# Side-chain swaps in a minibinder against a bacterial DNA-binding protein

An arginine, paired with a second on a helix rich in alanine, marks one edge of the site on this bacterial DNA-binding protein. Nearby lie an exposed strand and a proline-containing loop. All structures and binding effects here were predicted by computation, and none was measured.

Target: MTTVYVETSILSYLTARPTRDLLATARQQMTREWWDTRRARFDLFVSPLVEQEVRRGDPDAARRRVEAAHIALAAVHGMDYLLTWNCRHIDNAETKPVIRSVCARHGYACPEICTPEELMGDQDEC

Starting minibinder: LSFVDEVFYKIKNGKLYLVDGEEISLEEAERRSRRAQREFERAAERGEVDEAELAWLEALIDLFN

In silico complex, binder last:
């Protein structure tokens, strides 16, 4: 069965309270739709990494380590997809080719990094 | 990586499972994650982590600089 690593941002949008932020609201709705209508097609995996305890003093360094750890976990376990809303650092057109290169250099197949909208199948209008 | 095996869980029907199928609470999964993260960091500081695996993780971290 197709495997999906569910990165932390997905779970955050599933459990988040309503907000006035239009982008966040749209992501909440898309995440809920994928979760309700598509997840039965996949085997889902997660890691509850703790961001605050990785490193003191520099929150950017701690975030970078957790972001790297999510990618490493998905690759080592041979996940077909890495599902994320982290478009700044993970699902980013400039970063994804470099991630693939790093994975290949170290002998790992890179998971297909995507958002819930991208994993809805062939449906364009909805 | 020993760290990789200790922090990876399956989600099914709103519950978490070890990869080998035993159910685990979210609280226990978070406790294991904190322990594994600390143990990996200590091992890395002592040079006790496989150097190829450490190099791979450092290369991934460097992507986000």
């Amino acid at each position: 069965m197709t495997t999906v690593y569910v990165e932390t941002s997905i779970l955050s949008y599933l459990t988040a309270r309503p907000t006035r932020d239009l982008l966040a609201t749209a992501r909440q709705q898309m995440t809920r739709e994928w979760w309700d209508t598509r997840r039965a097609r996949f085997d889902l995996f997660v890691s509850p990494l703790v961001e605050q305890e990785v490193r003191r003093g520099d929150p950017d360094a701690a975030r970078r380590r957790v972001e790297a750890a999510h990618i490493a976990l998905a690759a080592v376990h041979g996940m077909d997809y890495l599902l994320t809303w982290n478009c700044r650092h993970i699902d980013n057109a400039e970063t994804k080719p470099v991630i693939r290169s790093v994975c290949a250099r170290h002998g790992y197949a890179c998971p297909e990094i995507c958002t819930p909208e991208e994993l809805m199948g062939d449906q364009d209008e909805c | 990586l020993s760290f990789v095996d200790e922090v990876f869980y399956k989600i099914k029907n709103g519950k978490l499972y070890l990869v080998d199928g035993e159910e685990i609470s979210l609280e226990e999964a978070e406790r294991r994650s904190r322990r594994a993260q600390r143990e990996f960091e200590r091992a890395a500081e002592r040079g006790e982590v496989d150097e190829a695996e450490l190099a791979w993780l450092e290369a991934l971290i460097d992507l986000f600089n």

The 65-residue binder paired a short strand with the target's and laid its third helix against the target's helices. Each candidate carried swaps in the binder and was compared with the parent, the best design up to that point.

## Y9R and I11L

Binder strand residues Y9 and I11 made backbone hydrogen bonds with target V46 and L44, and Y9 also lay against target P48. With both swapped, the candidate ranked far worse. No reliable bound arrangement emerged, so the strand pairing may depend on one or both side chains.

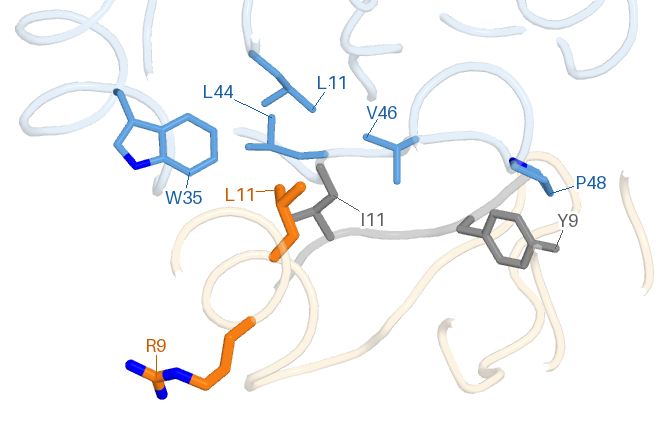
Y9R and I11L near target L44, V46 and P48, with old side chains gray, new ones orange and target residues blue. In every panel, a dashed line is a polar contact in that particular model; only those that persist from model to model count as bonds in the text.

## Q37V and F64L

Binder Q37 only grazed target V54, whereas F64 rested on target R64, E67, A68, I71 and H89. The ranking was essentially unchanged, and neither swap was kept. V37 met target E53, while L64 retained the ring's partners except I71. The swaps may have been neutral or offset each other.

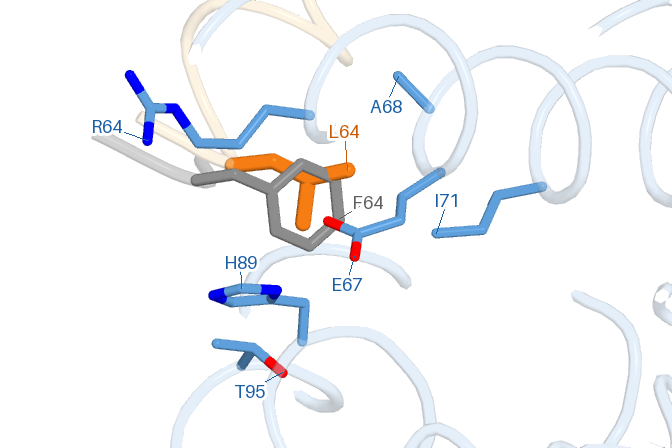
F64L beside target R64, E67, A68, I71 and H89.

## I61E

In the binder's third helix, I61 touched target R65 and A68. Glutamate was predicted to strengthen binding, and this candidate became the parent. E61 formed a salt bridge with R65, a likely source of the gain.

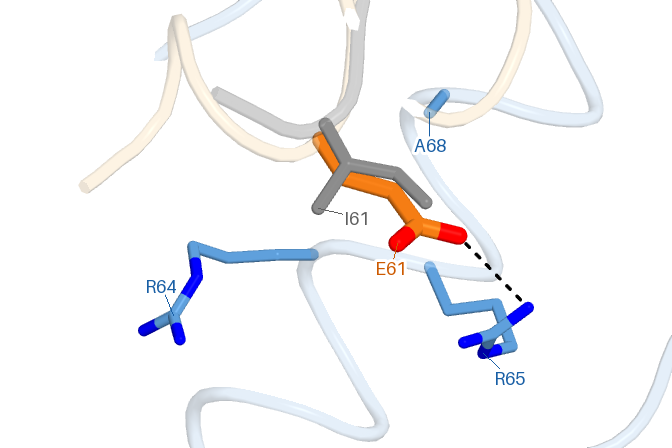
I61E with target R64, R65 and A68.

## E61R

This swap reversed the charge of the binder residue bridging to target R65. The modelled interaction got weaker. R61 still touched R65 and reached target A68, but the salt bridge was gone, and like charges probably repelled.

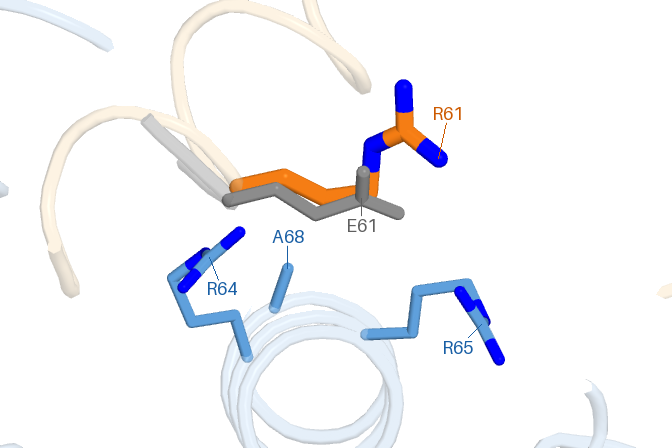
E61R near target R64, R65 and A68.

## F64M

Methionine replaced the binder ring that spanned target R64, E67, A68, I71 and H89. The swap was predicted to destabilize the complex substantially. M64 lost A68, a partner both phenylalanine and leucine had held, suggesting that a slender, flexible chain fitted this patch less well.

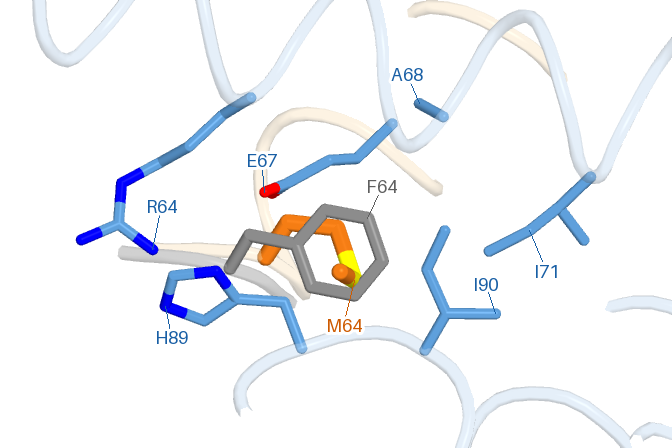
M64 replacing F64 among target R64, E67, A68, I71 and H89.

## S33T and W56F

Binder S33 touched target P48, and W56 sat among target A72, A75, V76, C103, H106 and Y108. Together the swaps ranked far better, and both passed into the new parent. T33 also reached target L49, and F56 added target V102. An extra methyl and a more compact ring may each have improved the fit, but their contributions were not separated.

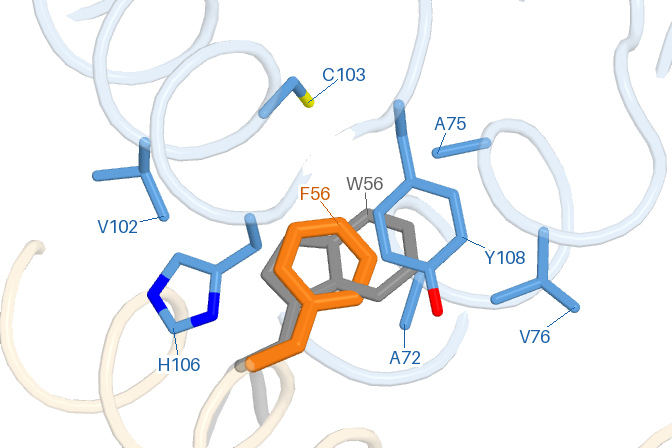
W56F surrounded by target A72, V76, V102, H106 and Y108.

## Q37E

Binder Q37 by now lay against target L49 and Q52 and hydrogen-bonded to the backbone of V50. Glutamate was predicted to weaken binding sharply. Only the L49 contact survived, plausibly because a carboxylate cannot donate a hydrogen bond as an amide can.

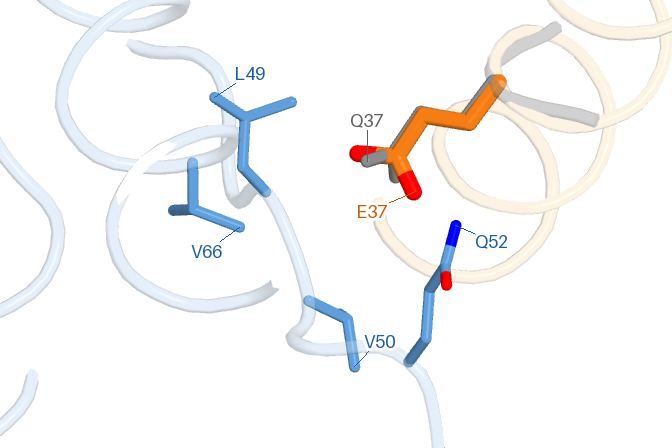
Q37E beside target L49, V50 and Q52.

## F64K

Lysine took the place of binder F64, which covered target A68, I71 and their neighbours. The modelled interaction became much weaker. K64 found no stable partner, and binder E41 and E61 lost their salt bridges to target R65. A positive charge probably suited neither the nonpolar patch nor the nearby arginines.

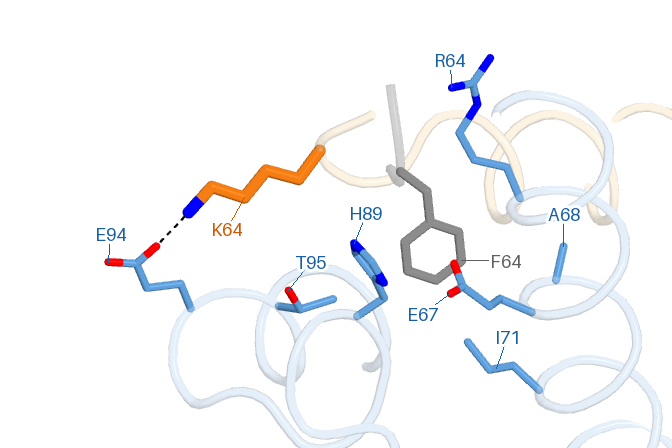
F64K near target R64, E67, I71 and H89.

## E58K and E61M

Binder E58 scarcely reached target R65, while E61 bridged to it and touched target R64. This candidate ranked about level with the parent, which was retained. K58 made no lasting contact, and M61 lay against target R65 and A68. The salt bridge thus appeared dispensable in this combination.

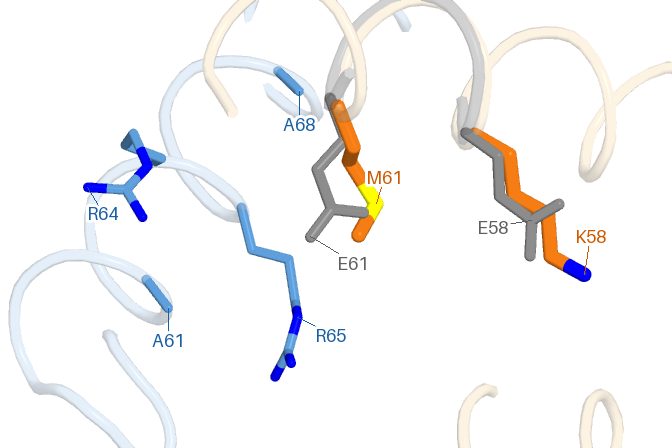
E58K and E61M with target R64, R65 and A68.

## T33S and Q37R

Binder T33 contacted target P48 and L49, and Q37 held the backbone of target V50. A large destabilization of the complex was predicted for the pair. S33 gained a hydrogen bond to the P48 backbone, but R37 left the loop and only brushed target A62 and V66. Losing the glutamine's contacts may have mattered, though neither swap was isolated.

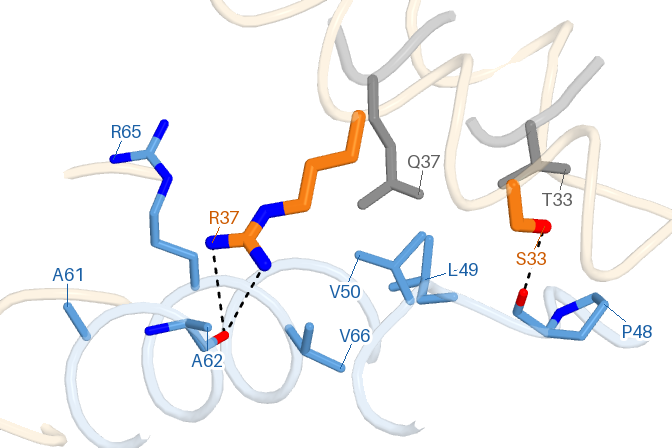
T33S and Q37R near target P48, L49, V50 and V66.

## V7Y and L60M

Binder V7 touched target L49 and L73, with a backbone hydrogen bond to S47, and L60 lay on target A68, I71, A72 and V102. The candidate ranked much worse. Y7 kept the same partners, while M60 exchanged A72 for target I99. These modest shifts did not explain the size of the loss.

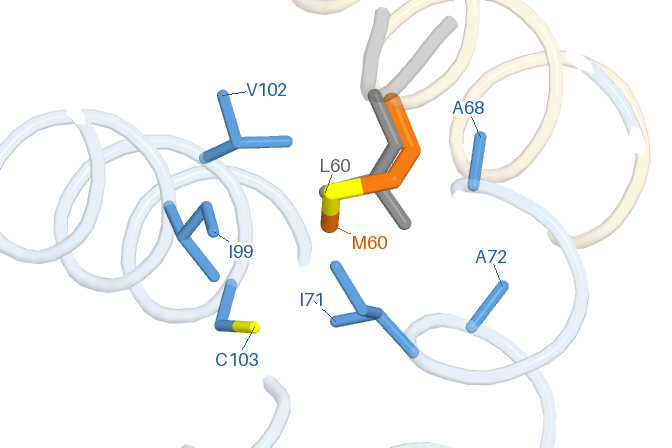
L60M among target A68, I71, A72, I99 and V102.

## F8N

Just before the binder's strand, F8 nestled against target Y5, F45, H77 and M79. Asparagine was predicted to weaken binding greatly. N8 merely skimmed target V46, and binder V7 lost its hydrogen bond to target S47. The small polar group apparently could not replace the ring as an anchor.

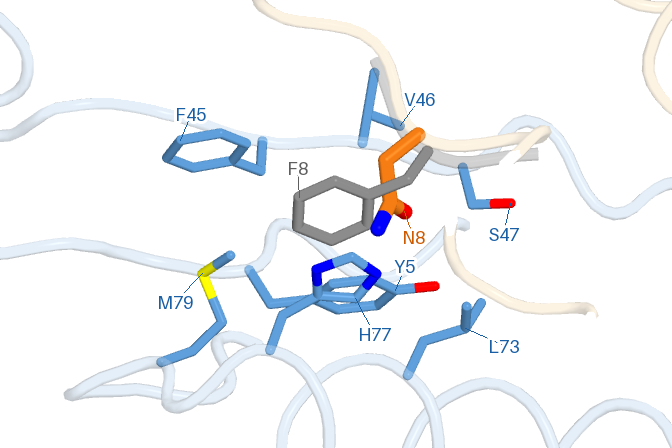
F8N with target Y5, F45, H77 and M79.

## E61L

Binder E61, which touched target R64 and bridged to R65, became leucine. The modelled interaction got far weaker. L61 contacted target R65 and A68 without a salt bridge. So had methionine, at no apparent cost alongside E58K, so charge alone did not account for the drop.

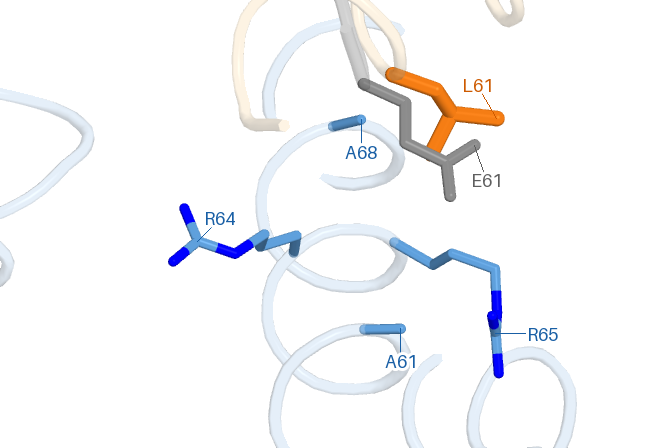
E61L beside target R64, R65 and A68.

## F56V

Binder F56 filled the pocket lined by target A72, A75, V76, V102, C103, H106 and Y108. With valine, the candidate ranked far worse. V56 reached only A72, H106 and Y108, and was probably too small for a space that either aromatic ring had occupied.

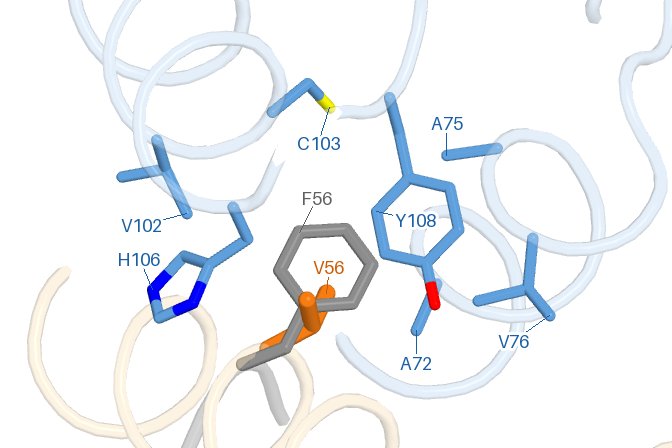
F56V amid target A72, V76, V102, H106 and Y108.

## V7M and T33S

Binder V7 lay on target L49 and L73, and T33 on target P48 and L49. These swaps were predicted to destabilize the complex markedly. M7 lost L73, and S33 lost L49 despite hydrogen-bonding to the P48 backbone. Looser nonpolar packing was a plausible cause, but it could not be assigned to either swap alone.

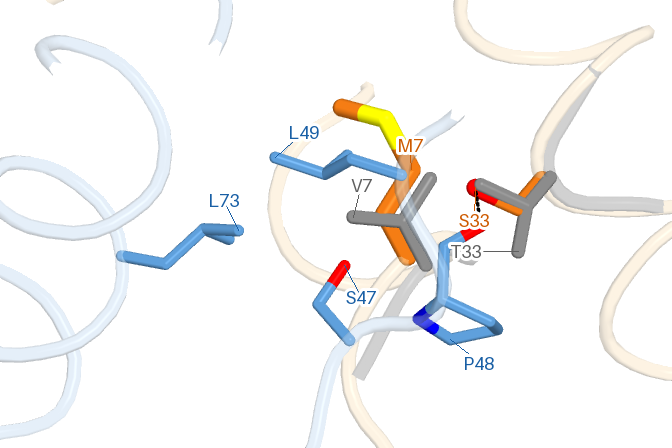
V7M and T33S near target S47, P48, L49 and L73.

## V4L

In the binder's first helix, V4 touched target L73 and V76, and its backbone hydrogen-bonded to H77. The modelled interaction got stronger with leucine, which was carried into the new parent. L4 kept those contacts and extended to target A72, suggesting that the longer chain filled spare room.

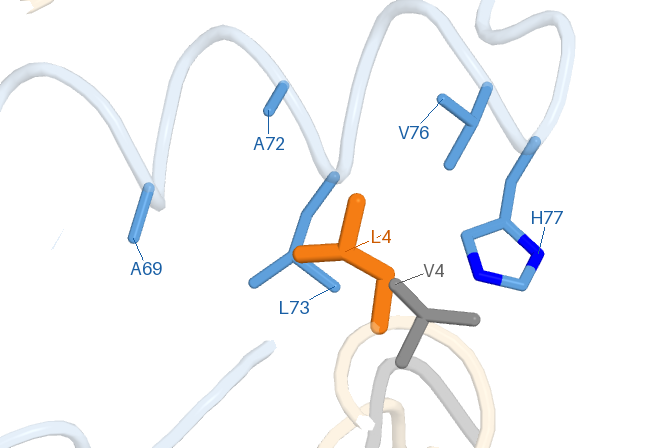
V4L against target A72, L73, V76 and H77.

## L4V and E61I

Two starting residues were restored in place of binder L4, which reached target A72, and E61, which bridged to target R65. The candidate ranked worse and was set aside. Both interactions disappeared, and I61 returned to target A68, consistent with undoing the earlier gains.

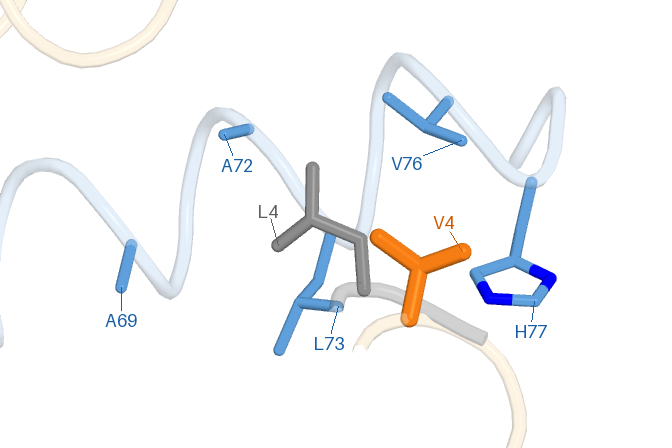
L4V with target A72, L73, V76 and H77.

## The resulting design

The best design combined V4L, S33T, W56F and I61E. It ranked far better than the start, with a confidently predicted interface.

Final minibinder: LSFLDEVFYKIKNGKLYLVDGEEISLEEAERRTRRAQREFERAAERGEVDEAELAFLEALEDLFN

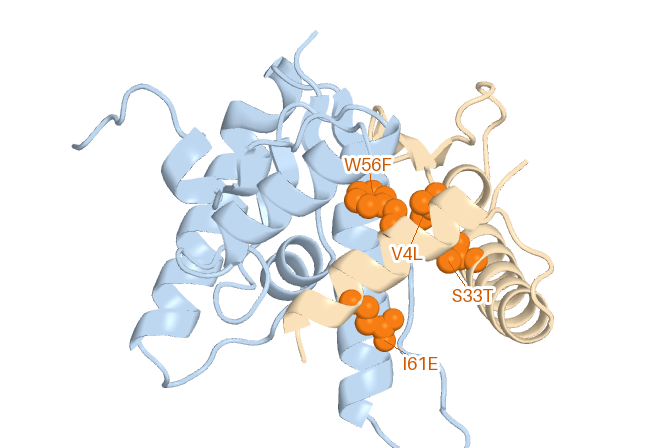
The final complex, with the target pale blue, the binder pale orange and side chains that differ from the start as orange spheres.

## What the target favors

The predictions favored aromatic anchors at binder positions 8, 56 and 64: phenylalanine against target Y5 and F45, in the pocket by V102 and H106, and across A68 and I71. Asparagine at 8, valine at 56, and methionine or lysine at 64 were strongly disfavored, although leucine at 64 was tolerated alongside Q37V. Leucine at binder position 4 suited the nonpolar surface around target A72.

Among polar contacts, the models preferred glutamine at binder position 37, hydrogen-bonded to target V50, and glutamate at 61, facing target R65. They argued against charge at 37 and against arginine or leucine at 61. They also supported keeping the binder's strand pairing through Y9 and I11 and its packing through V7, T33 and L60, though these positions were only changed in pairs.